Client: My target is glycine cleavage system H protein 1 from Pseudomonas aeruginosa.

Target sequence: MSKLRFTTDHEWLRQDDDGLLTVGITAYAQDALGDVVFVQLPELGEHAAGSEVAVLESVKAASNILMPLDGEVVAINDALPDAPELVNQDPLGEAWFFRFRPADAGAWEKLLDQAAYDRLLNANADA

Starting nanobody, numbered sequentially: EVQLVESGGGLVQAGGSLRLSCVASGISISDDAMAWYRQPPGNERDWVATILLGITKYADSVKGRFTVSRDNAKNTLYLQMNSLEPEDTATYYCWDLYDDIWGQGTLVTVSS

A model of the two together, with the target as the first chain:
Amino acid sequence: MSKLRFTTDHEWLRQDDDGLLTVGITAYAQDALGDVVFVQLPELGEHAAGSEVAVLESVKAASNILMPLDGEVVAINDALPDAPELVNQDPLGEAWFFRFRPADAGAWEKLLDQAAYDRLLNANADA
Amino acid sequence: EVQLVESGGGLVQAGGSLRLSCVASGISISDDAMAWYRQPPGNERDWVATILLGITKYADSVKGRFTVSRDNAKNTLYLQMNSLEPEDTATYYCWDLYDDIWGQGTLVTVSS
Repeated sequence: MSKLRFTTDHEWLRQDDDGLLTVGITAYAQDALGDVVFVQLPELGEHAAGSEVAVLESVKAASNILMPLDGEVVAINDALPDAPELVNQDPLGEAWFFRFRPADAGAWEKLLDQAAYDRLLNANADA
Repeated sequence: EVQLVESGGGLVQAGGSLRLSCVASGISISDDAMAWYRQPPGNERDWVATILLGITKYADSVKGRFTVSRDNAKNTLYLQMNSLEPEDTATYYCWDLYDDIWGQGTLVTVSS
């Protein structure tokens, strides 16, 4: 099974051991934002799906990160506020944002797999 | 046979409302990522709205006026369109992103 899933808000999720999910933004999202200069990470604890849990600011724009599923944030990447350029340099690796325990483990299966995410990107790119 | 069928389109005056339906058969859409797109006459297909696991997103041009919802018992996706403007005139399509299935579309015409 794939360990990587996506939201329609251009977040990636990785299923880790122990049932935690790690969250970051896709290569598409960081490219659309441009040079990231500020990251505000979520508070630990419970967050409802769709709530605004993080802020990214680039030289071009500000964007909010939405909580992808109901769950409990248990870890944040403390390196990001000190080095926001990591979001551009390694969005799928070093620039993870937070880890959380989903309230419903079954929700993982409903997220977009890579093929569905690629279709979303292609449909929006058709001109 | 797997298909999505849109309905509810028609002619409406500016300021009016319509509710579009997208009925799925041959598949369940209750947990699928779904979207509404529209194609104005002579123009490109534009994104309108997306729903995934209860989280909805809207294009800026329709935000506050359009609402996506889903009735799992009827295997149906809805688009409630309020405060319609002539610029909303288009053929509206539903799309199941996970299964990559598009409906055939329903025409909405908004007169001034």

Where does it sit?

Consultant: Against the target's C-terminal helical region, from Lys110 to Asn124, and neighbouring loops around Thr8 and Ala49. All structures and outcomes here are computed, not measured. Each variant is compared with the baseline, the best design so far.

Client: With alanine in place of Gly54, would the binder hold on more firmly?

Consultant: No, about as firmly in the prediction, so glycine stays. Neither residue makes steady target contact at this CDR2 position.

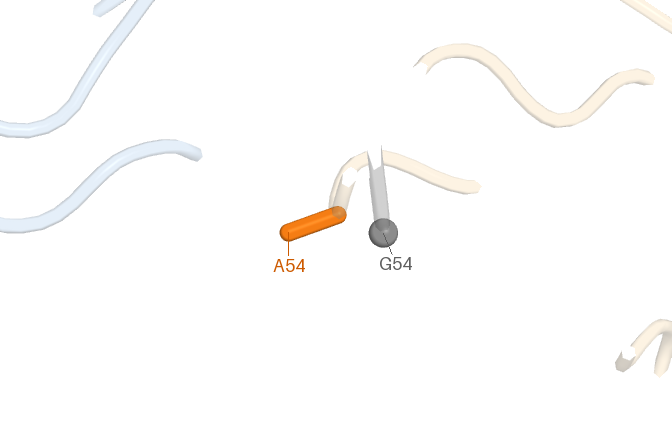
Alanine in place of Gly54, with no target residue near enough to draw; close-ups show old side chains gray, new ones orange and target residues blue. Dashes in these pictures mark polar contacts in a single prediction; the description keeps to bonds found in a majority of the models.

Client: Does isoleucine in place of Leu97 compromise recognition?

Consultant: No, predicted recognition improves, making this the baseline. This CDR3 residue keeps its backbone hydrogen bond to target Arg119 but packs against Leu112 instead of Leu120. Binder Ser30, Asp32 and Tyr98 also gain polar contacts at target Glu109 and Lys110, so earlier branching may reseat the loops.

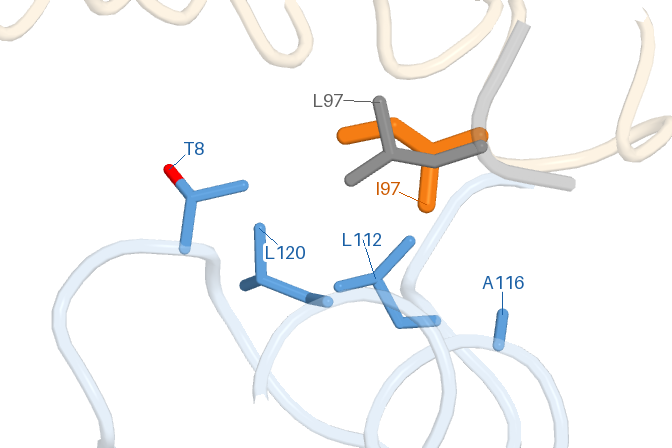
Isoleucine in place of Leu97, with target Leu112, Ala116 and Leu120.

Client: How would you classify serine in place of Ile55?

Consultant: Affinity-reducing, by prediction. Isoleucine in CDR2 rests on target Ala49 and Gly50, whereas serine only grazes Asp9. It is probably too small and polar to cover that patch.

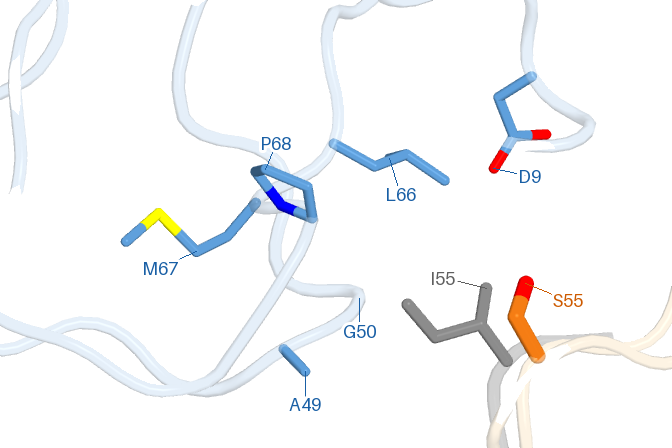
Serine in place of Ile55, with target Asp9, Ala49 and Gly50.

Client: Do isoleucine in place of Asp31 and glycine in place of Leu53 undermine the baseline?

Consultant: Yes, severely: the prediction finds no reliable binding pose. Both original residues, in CDR1 and CDR2, lie against target Lys110. Losing a nearby negative charge or leucine's bulk could matter, but the pair cannot separate them.

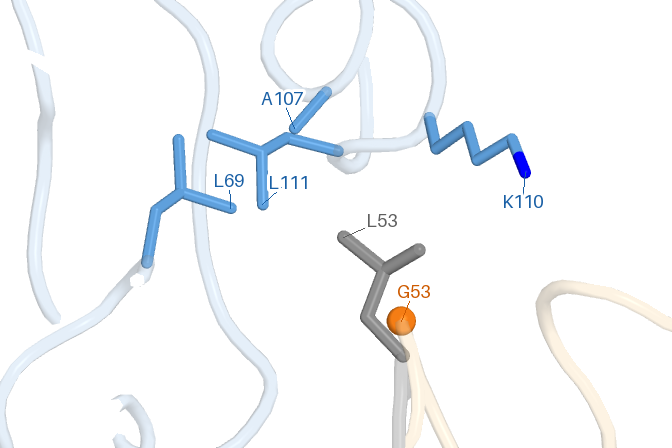
Glycine in place of Leu53, with target Lys110 and Leu111.

Client: Is binding better with arginine in place of Lys57?

Consultant: Not better; predicted binding is about unchanged, and lysine stays. Both positive side chains reach from CDR2 to form a salt bridge with target Asp9. Arginine also touches Leu66, without evident benefit.

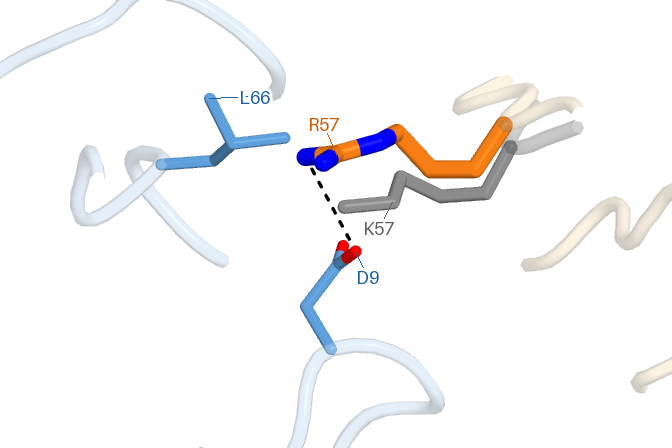
Arginine in place of Lys57, with target Asp9 and Leu66.

Client: Would glutamate in place of Asp31, with tyrosine in place of Ala33, give a firmer hold?

Consultant: No, a far weaker predicted hold, with no trustworthy pose. Asp31 lies against target Lys110, and Ala33 just brushes Leu112. Glutamate preserves the charge, so tyrosine crowding the interface is plausible, though neither mutation is isolated.

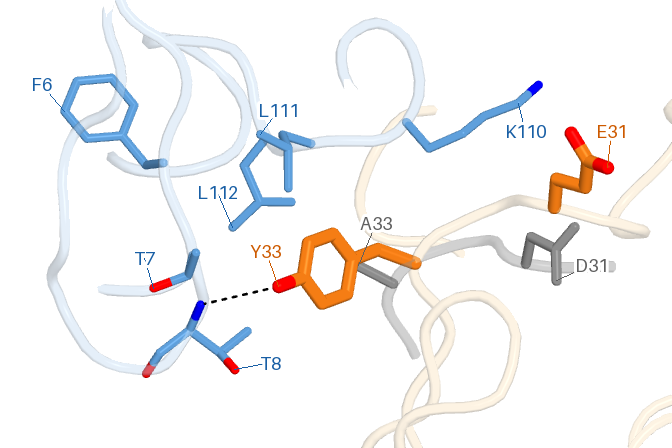
Glutamate in place of Asp31 and tyrosine in place of Ala33, with target Lys110 and Leu112.

Client: Do methionine in place of Ile55 and tyrosine in place of Asp100 compromise recognition?

Consultant: Yes, predicted recognition suffers badly, and no pose is convincing. The pair replaces the branched side chain on target Ala49 and Gly50 and removes CDR3's salt bridge to Arg119. Either could be responsible.

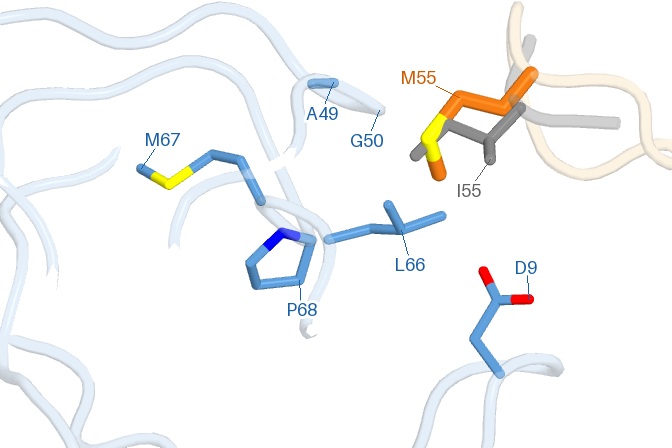
Methionine in place of Ile55, with target Ala49 and Gly50.

Client: How does aspartate in place of Trp95 rate?

Consultant: Strongly affinity-reducing, as modelled. The CDR3 tryptophan spreads across target Arg119, Leu120 and Ala123. Aspartate makes no lasting contact, and binder Ser30 and Asp32 lose their bonds to Lys110. This helix face seems to need broad nonpolar cover, even beside an arginine.

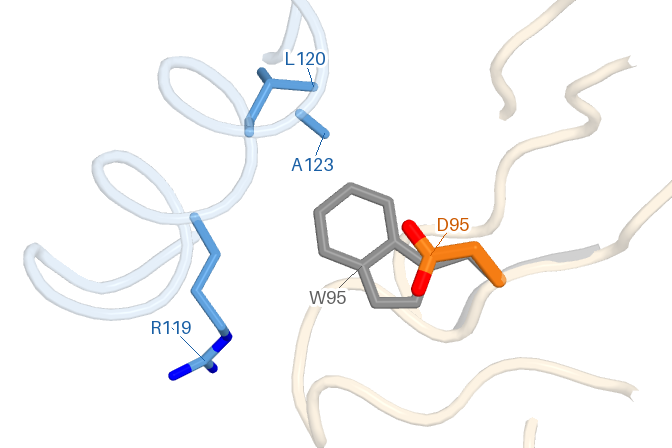
Aspartate in place of Trp95, with target Arg119, Leu120 and Ala123.

Client: Do histidine in place of Leu52 and asparagine in place of Tyr98 undermine the baseline?

Consultant: No, they are predicted to build on it, and both carry forward. In CDR2, leucine lies on target Thr7 and Thr8; histidine instead packs against Leu111 and hydrogen-bonds to the Lys110 backbone, which leucine's side chain cannot do. Asn98 keeps the backbone bond to Arg119 but loses tyrosine's bond to Glu109. Binder Asp31 takes over from Asp32 in pairing with Lys110. Neither mutation can be credited alone.

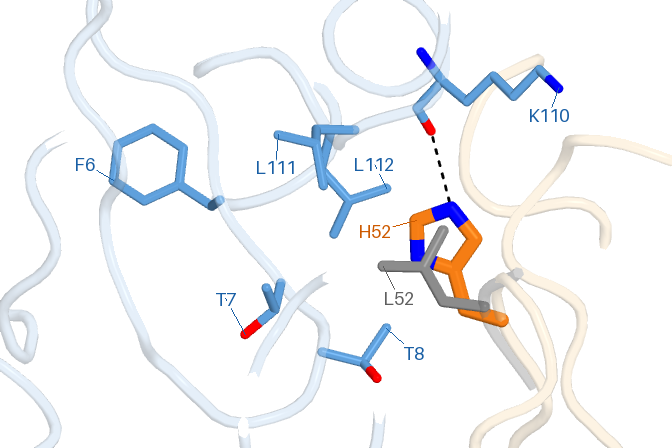
Histidine in place of Leu52, with target Thr7, Thr8, Lys110 and Leu111.

Client: On this baseline, is binding better with arginine in place of Lys57?

Consultant: No, about the same in the prediction, so lysine remains. Arginine reproduces the packing and salt bridge with target Asp9.

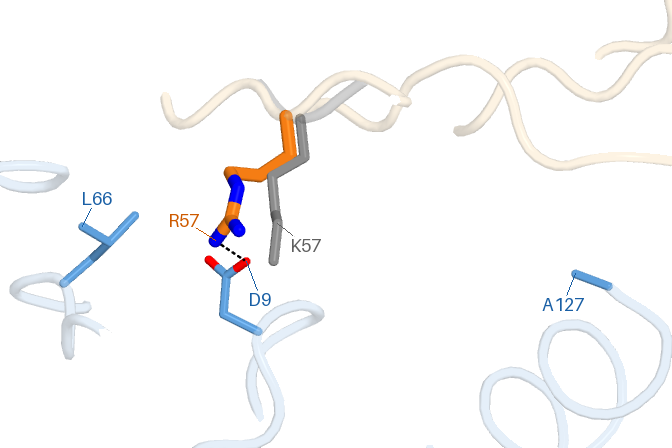
Arginine in place of Lys57, with target Asp9 and Leu66.

Client: Would phenylalanine in place of Ile97 hold the target more firmly?

Consultant: No, far less firmly by prediction, with no dependable pose. Isoleucine now nestles against target Ala116 and Leu120, a space probably too tight for an aromatic ring.

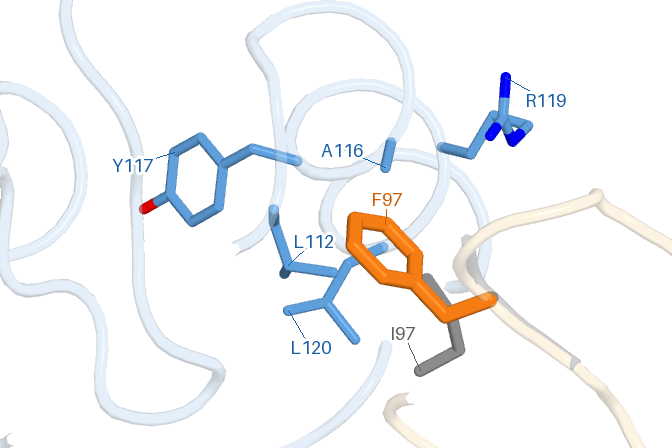
Phenylalanine in place of Ile97, laid onto the earlier design's pose, with target Ala116, Arg119 and Leu120.

Client: Do arginine in place of Leu53 and glycine in place of Asn98 compromise recognition?

Consultant: Yes, heavily in the prediction, leaving the pose unresolved. Leu53 leans on target Lys110, which might repel arginine. Glycine might loosen the backbone that bonds to Arg119. Their effects cannot be untangled.

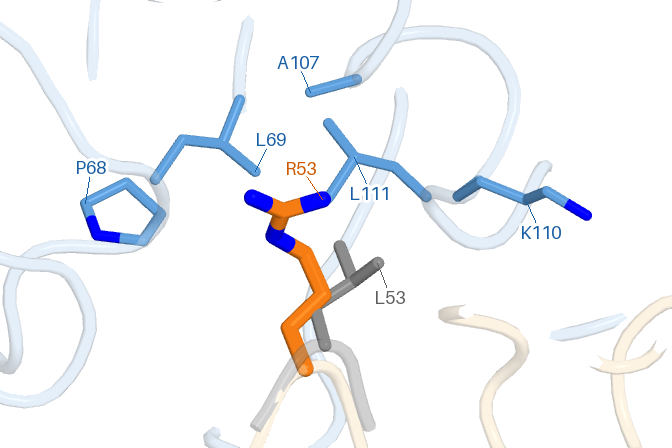
Arginine in place of Leu53, with target Leu69, Lys110 and Leu111.

Client: Where would you class leucine in place of Asp100?

Consultant: As sharply affinity-reducing in the model. Leucine still touches target Arg119 but cannot form aspartate's salt bridge. A greasy side chain probably suits this charged neighbour poorly.

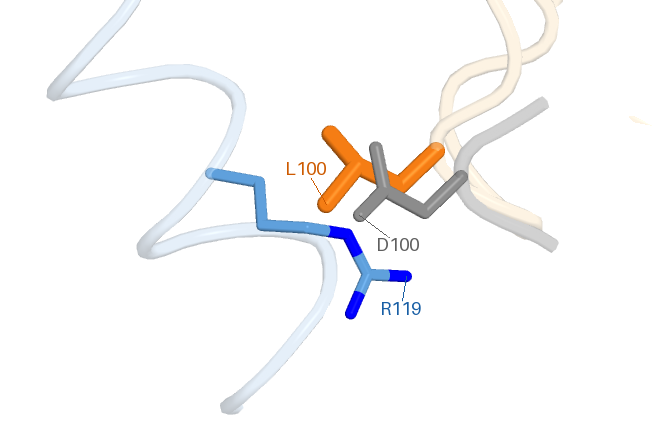
Leucine in place of Asp100, with target Arg119.

Client: Does glutamine in place of Asp31 undermine the baseline?

Consultant: Yes, predicted binding weakens. Glutamine stays against target Lys110 without the salt bridge, and binder Leu53 loses contact there too. Gains by binder Ile97 and Asn98 do not compensate, suggesting that the charge helps organise this region.

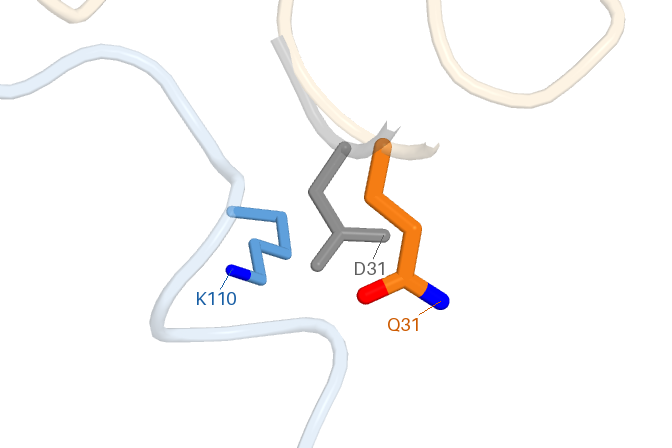
Glutamine in place of Asp31, with target Lys110.

Client: Is binding better with glutamate in place of Thr50 and alanine in place of Ile97?

Consultant: No, it is predicted to be far worse. In CDR2, glutamate keeps threonine's contact with target Thr8 and adds a hydrogen bond. Alanine retains the backbone bond to Arg119 but loses the packing on Ala116 and Leu120. That gap is a likely cause, though glutamate may contribute.

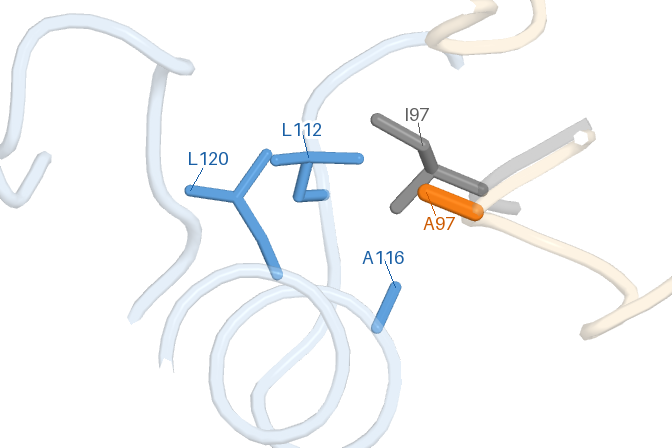
Alanine in place of Ile97, with target Ala116 and Leu120.

Client: Would leucine in place of Lys57 give a firmer hold?

Consultant: Yes, firmer as predicted, and it becomes the baseline. Leucine gives up the salt bridge to target Asp9 and packs against both Thr8 and Asp9, while binder Ile55 extends to Pro68. Close packing may be worth more here than charge. Binder Asp100 also loses its salt bridge, so that bond alone may not explain the earlier preference for aspartate.

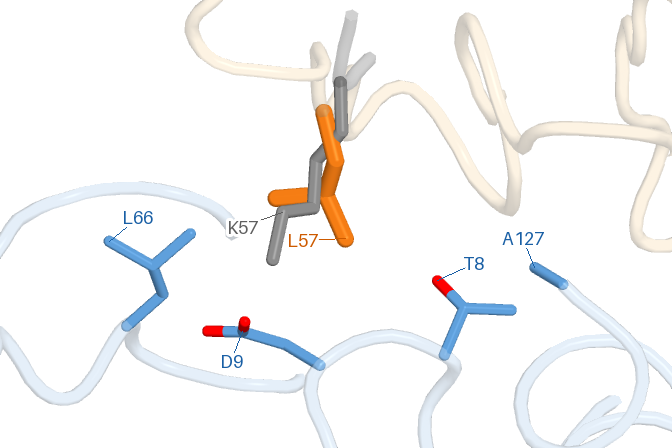
Leucine in place of Lys57, with target Thr8 and Asp9.

Client: Does histidine in place of Leu53 compromise recognition?

Consultant: Yes, predicted recognition declines. Histidine leaves target Lys110 for Leu69 and Ala107. Binder Asp32 replaces Asp31 in the salt bridge, and His52 loses contact with target Leu112. Leucine may better fit the nonpolar stem of Lys110.

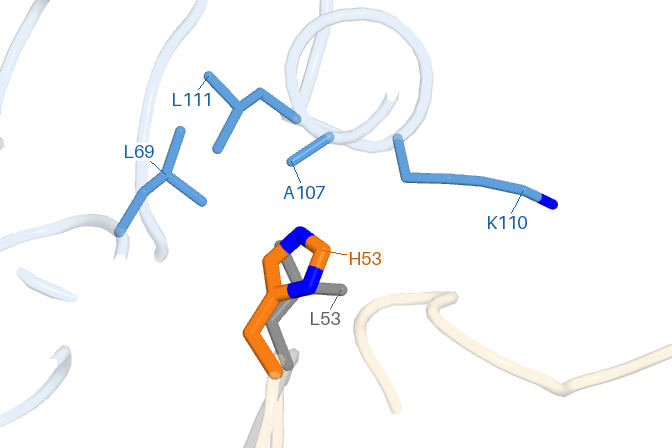
Histidine in place of Leu53, with target Leu69, Ala107 and Lys110.

Client: Which design comes out best?

Consultant: The one combining His52, Leu57, Ile97 and Asn98. Its predicted binding is far better than the start's, with a confidently modelled interface.

Final sequence: EVQLVESGGGLVQAGGSLRLSCVASGISISDDAMAWYRQPPGNERDWVATIHLGITLYADSVKGRFTVSRDNAKNTLYLQMNSLEPEDTATYYCWDINDDIWGQGTLVTVSS

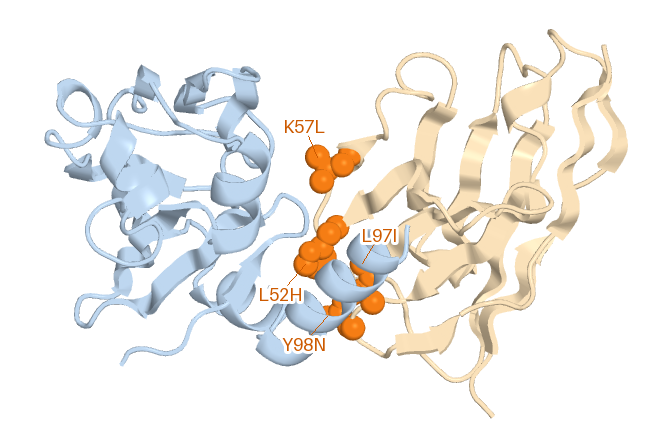
The final complex, with the target pale blue, the binder pale orange and side chains that differ from the start as orange spheres.

Client: What does this target want from a binder?

Consultant: On the target helix, the predictions favor broad nonpolar cover from Trp95, a medium, branched side chain at 97, and aspartate at 100 beside Arg119. The backbones of binder residues 97 and 98 bond to that arginine. Framework Tyr37 contacts target Ala123 and Asn124, though it is never varied.

Around target Lys110, they favor an acid at 31 and leucine at 53, plus His52, whose support comes only in combination with Asn98. On the target's loops, they favor nonpolar packing from Ile55 and Leu57.

They argue against small polar residues at 55 and 95, an aromatic ring at 97, histidine at 53, and neutralising Asp31 or Asp100.